# Nanobody variants against a cyanobacterial Trp-rich protein

The starting design was a 120-residue nanobody modelled against a TIGR02450 family Trp-rich protein from Cyanobacteriota, which it held mainly through CDR3. All structures here were predicted, and all binding outcomes were computed from them rather than measured.

Target sequence: MAWRPARAWTSQRPVAGYRHFELITQGGRGPLRWVELAAVLAPSQRERVLWSELKDPSRWSSGWQSIPESDEDSSTQ

Starting design: EVQLVESGGGVVQPGGSLRLSCAASGFSISTYVLYWYRQAAGIERELIASIATDGKTKYVDSVKGRFTISRDNSENTMYLQMNSLRAEDTGLYYCAAFRIPNPNRYSLYWGQGTLVTVSS

Numbering is sequential along each chain, with no antibody scheme. Binder F98, I100, Y106 and L108 in CDR3, with Y35 in CDR1, covered a largely hydrophobic patch formed by target H20, V40, L41 and W64. Binder P103 lay against target G63 and paired backbones with target W64. In CDR2, K56 met target E69 and K58 met target S74, along the target's acidic C-terminal stretch.

## K56H+L108D

Predicted binding for K56H+L108D was far weaker than for the starting design. Binder K56 had hydrogen-bonded to the backbone of target E69, and binder L108 had rested on target L41. The variant could not be placed reliably. A carboxylate beside leucine was plausibly costly, though either replacement could have been responsible.

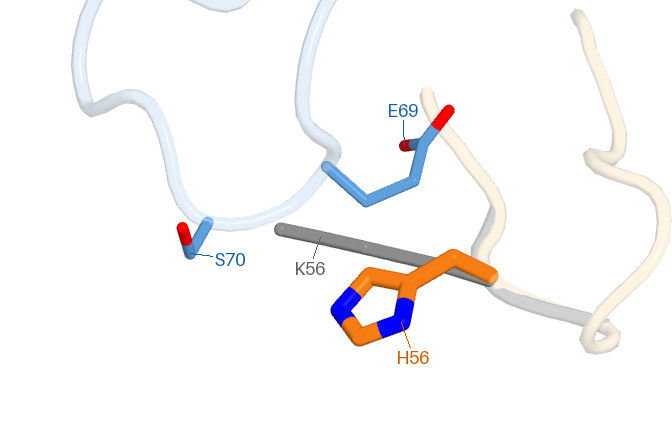
K56H overlaid on the earlier pose near target E69 and S70, with the old side chain gray, the new one orange and target residues blue. Dashes in these pictures mark polar contacts in a single prediction; some don't hold up in repeat predictions, and the text doesn't count them.

## Y35T+R105L

Y35T+R105L yielded a much looser binder in the prediction. Binder Y35 had leaned on target L41, while R105 in CDR3 had only grazed target W64. No dependable pose emerged, but threonine may have been too short to stand in for the ring.

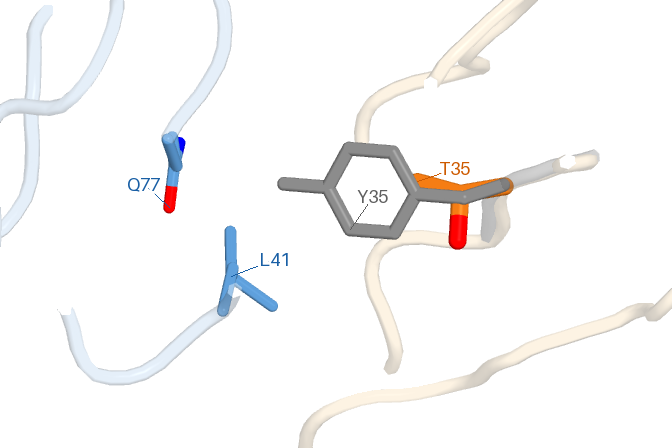
Y35T overlaid on the earlier pose, with target L41 and Q77.

## A52R+N104L

A52R+N104L improved predicted binding and became the working design. In CDR2, alanine had scarcely reached target E69, whereas R52 lay against it and hydrogen-bonded to the backbone of target I67. In CDR3, position 104 exchanged a faint contact with target W64 for a backbone hydrogen bond to target R7. A long, positive side chain probably suited the acidic stretch, although neither replacement was tested alone.

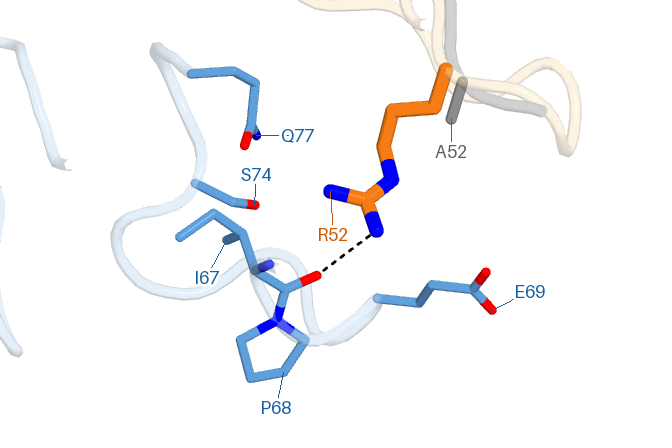
A52R with target I67, P68 and E69.

## K58N+Y106E

For K58N+Y106E, computed affinity fell far below that of the working design. Binder K58 had been only marginally in contact with target D71 and S74, but binder Y106 had covered target V40 and W64. The variant had no trustworthy pose. Putting a charge against that hydrophobic surface seemed the likelier problem.

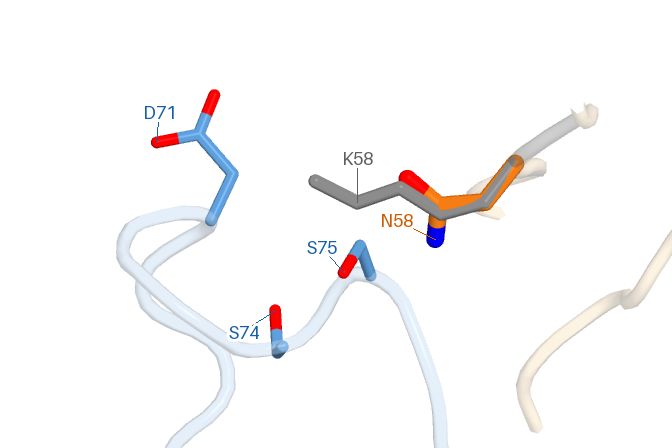
K58N overlaid on the earlier pose, with target D71, S74 and S75.

## R52V+K56R

Modelled binding for R52V+K56R was on par with the working design, which was retained. Binder V52 still touched target E69 but lacked the bond to target I67, and binder L104 lost its bond to target R7. Binder R56 settled against target E69 and S70 and bonded to the E69 backbone, where lysine had by then made little contact. The gains and losses may have cancelled.

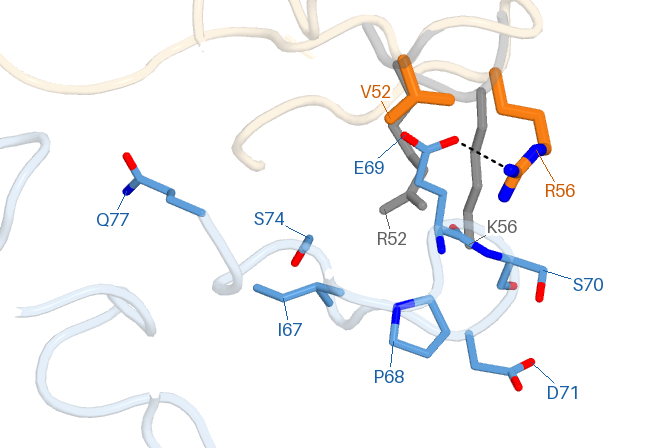
R52V+K56R with target I67, E69 and S70.

## F98W+P103I

Applied to CDR3, F98W+P103I gave a far looser predicted binder. Binder W98 kept the contacts with target H20, V40 and L41. Binder I103 preserved the backbone pairing and packed against target W64 as well as G63, while binder L104 lost its bond to target R7. These modest changes did not explain so large a drop.

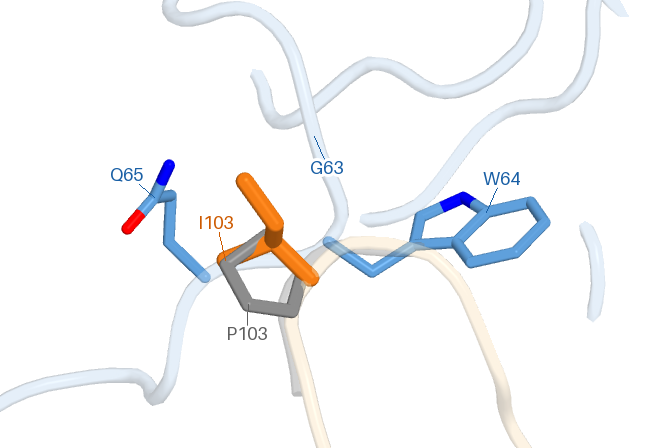
P103I with target G63, W64 and Q65.

## D54S+L104N

D54S+L104N strengthened predicted binding and was carried forward. In CDR2, D54 had held a negative charge near target E69, and serine replaced it with a hydrogen bond to that residue. Binder R52 gained salt bridges to target E69 and E72, and binder K56 regained its bond to the target E69 backbone. Binder position 104 returned to asparagine, giving up the bond to target R7 and just brushing target W64. Relief of charge repulsion was a plausible explanation, though it was not isolated.

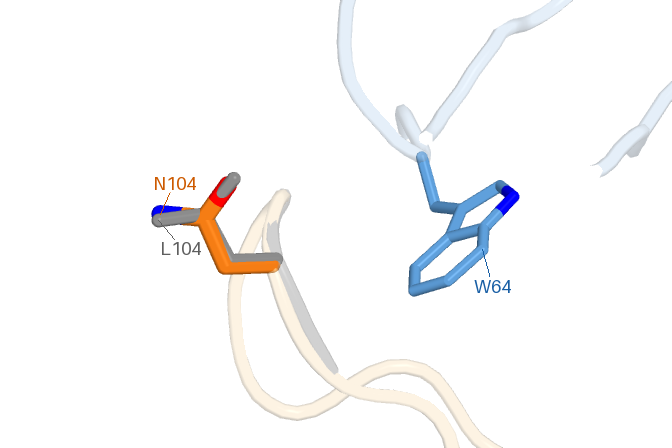
L104N with target W64.

## I100V+P103N

With I100V+P103N, expected affinity dropped sharply. Both CDR3 positions kept their contacts, and V100 added a backbone hydrogen bond to target S66. In CDR2, K56 lost its bond to target E69, and K58 shifted its packing from target E72 to T76. The local contacts did not account for the decline, although losing proline's rigidity would fit both replacements tried at binder position 103.

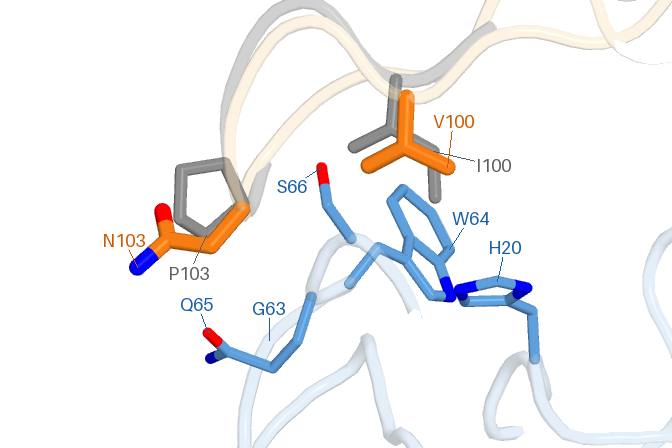
I100V+P103N with target H20, G63, W64 and S66.

## K56R+S107L

K56R+S107L was predicted to bind more strongly and became the working design. Binder R56 kept lysine's packing and backbone bond at target E69 but lost its salt bridges to target E72 and D73. Neither serine nor leucine at CDR3 position 107 touched the target consistently, yet neighbouring Y106 gained a hydrogen bond to target E22. The benefit may therefore have been indirect, and could not be assigned to either replacement.

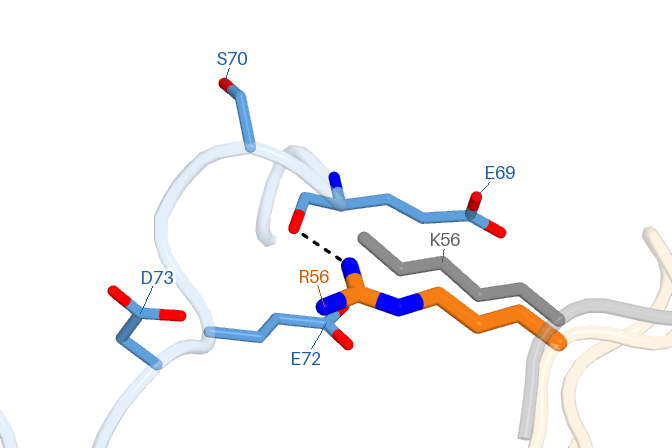
K56R with target E69, S70, E72 and D73.

## S54G+N102L

S54G+N102L produced a looser binder in the model. Binder G54 still bonded to target E69, now through its backbone, and CDR3 position 102 stayed at the fringe of target W64. Binder K58 lost its bond to the target S75 backbone, and binder P103 came away from target G63. Glycine's flexibility may have unsettled CDR2, or leucine may have shifted CDR3.

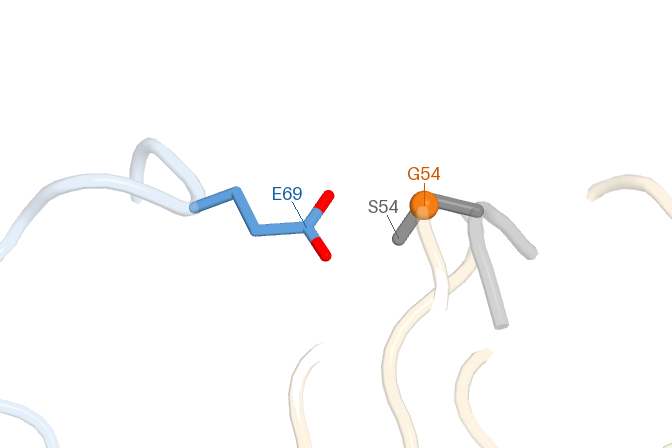
S54G with target E69.

## I100Y+Y106I

I100Y+Y106I greatly worsened computed binding. Binder Y100 kept target H20 but exchanged target W64 for S66. Binder I106 still covered target V40 and W64 but had no hydroxyl for target E22, and binder Y35 lost contact with target Q77. The aliphatic and aromatic side chains were apparently not interchangeable between these positions.

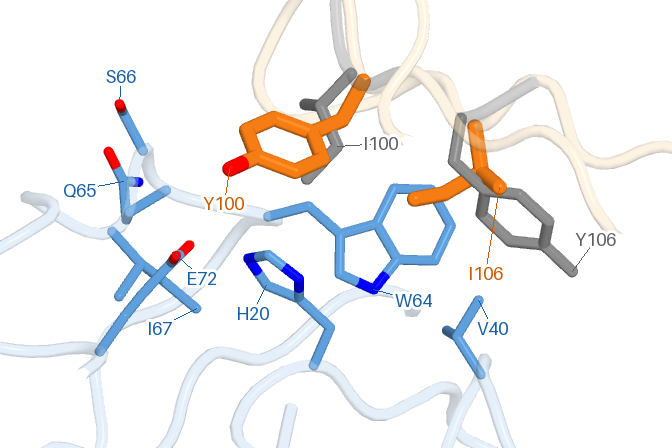
I100Y+Y106I with target H20, V40, W64 and S66.

## Y35K+N104I

For Y35K+N104I, predicted affinity fell. Binder K35 reached target L41 but no longer Q77, and framework Y37 lost its hydrogen bond to the target L41 backbone. Binder I104 kept the backbone bond to target R7 that asparagine made in the working design. Lysine's long aliphatic stem probably substituted only partly for the ring.

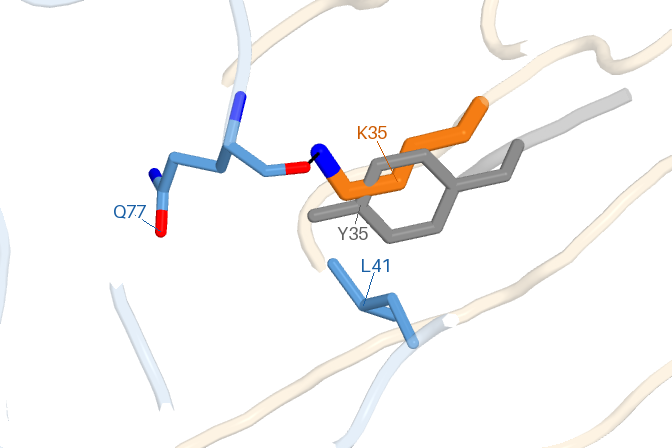
Y35K with target L41 and Q77.

## Y35A+R105S

Modelled binding for Y35A+R105S was much weaker than for the working design. Binder A35 made no lasting contact where tyrosine had met target L41 and Q77, and binder position 105 remained peripheral to target W64. Binder R56 also lost its packing against target E69, and binder Y106 its bond to target E22. Removing the ring may have disturbed the seating of both neighbouring loops.

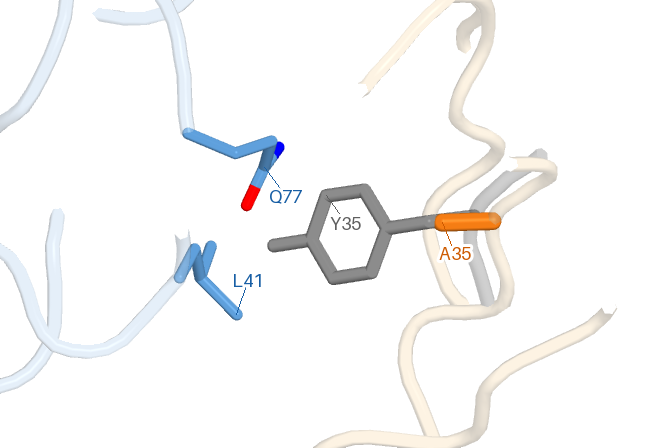
Y35A with target L41 and Q77.

## R105S+L107D

R105S+L107D yielded a looser predicted binder. As before, binder position 105 only skimmed target W64 and position 107 had no stable contact, though framework E44 lost a hydrogen bond to target S44. The contacts explained little, but a more negative CDR3 may have been unfavorable near the target's acidic residues.

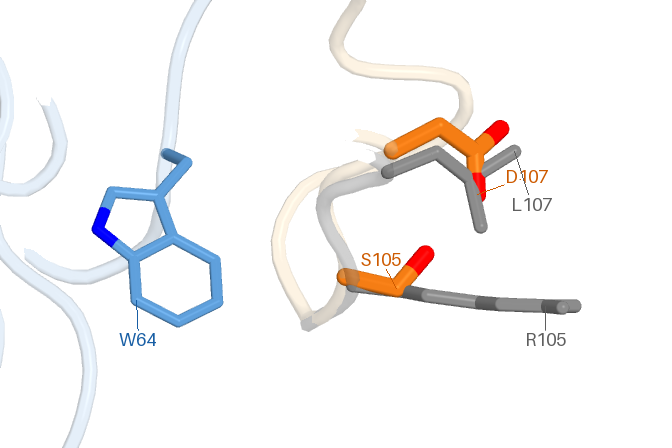
R105S+L107D with target W64.

## N104P+Y106T

N104P+Y106T severely weakened predicted binding. Binder N104 had bonded through its backbone to target R7, while binder Y106 had engaged target E22, V40 and W64. The variant's placement was too uncertain to read new contacts. Proline could have distorted the loop, and threonine probably lacked tyrosine's reach.

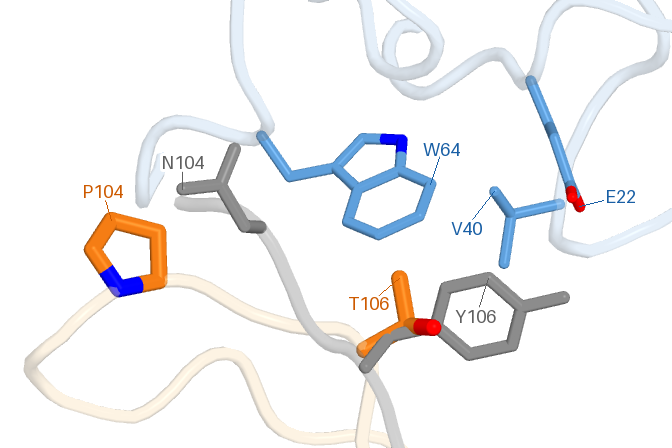
N104P+Y106T overlaid on the earlier pose, with target E22, V40 and W64.

## Y106I+L108I

With Y106I+L108I, computed affinity declined. Binder I106 again retained target V40 and W64 without the bond to target E22. Binder position 108 stayed in slight contact with target V40 and L41, while binder F98 slipped off V40. This suggested that hydrophobic contact alone did not replace tyrosine.

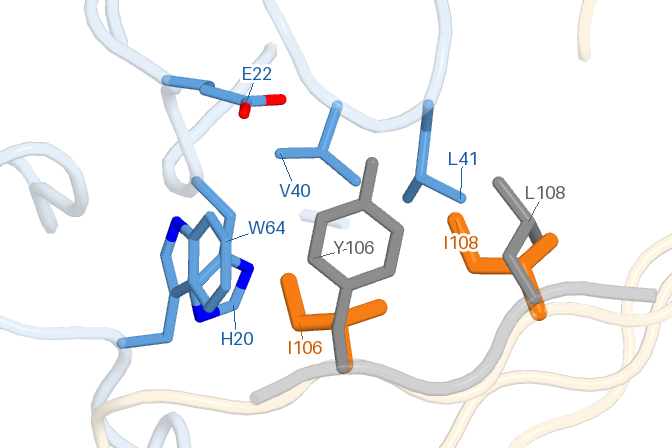
Y106I+L108I with target E22, V40, L41 and W64.

## A52R+D54S+K56R+S107L

The best design overall carried A52R+D54S+K56R+S107L. Its interface was confidently modelled, and its predicted binding was far better than that of the start.

Final design: EVQLVESGGGVVQPGGSLRLSCAASGFSISTYVLYWYRQAAGIERELIASIRTSGRTKYVDSVKGRFTISRDNSENTMYLQMNSLRAEDTGLYYCAAFRIPNPNRYLLYWGQGTLVTVSS

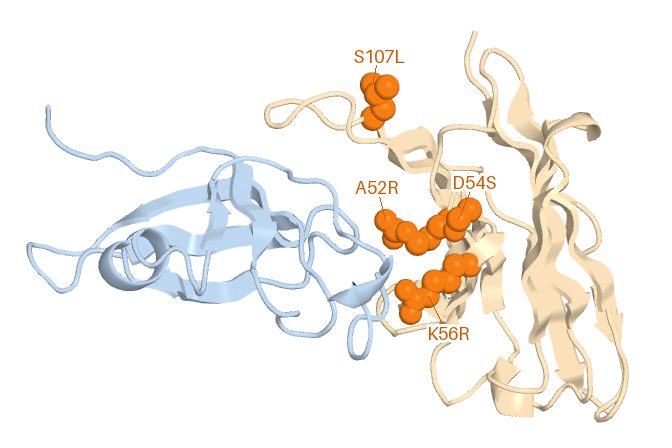
The whole final complex, with the target pale blue, the binder pale orange and side chains that differ from the start as orange spheres.

## What the predictions favored

Because replacements came in pairs, preferences at single positions remained inferences. Over the target's hydrophobic patch, the predictions favored binder Y35 on target L41, binder F98 on target V40 and L41, and binder I100 on target H20 and W64. They also favored proline at binder position 103, where the backbones paired, and tyrosine at 106, which combined packing with a hydrogen bond to target E22.

Along the target's acidic stretch around E69 and E72, they favored long, positive side chains at binder positions 52, 56 and 58, with a small, neutral hydrogen-bonding residue at 54. They argued against acidic residues at binder positions 54 and 106 through 108, against replacing P103, and against giving up the tyrosine at either 35 or 106.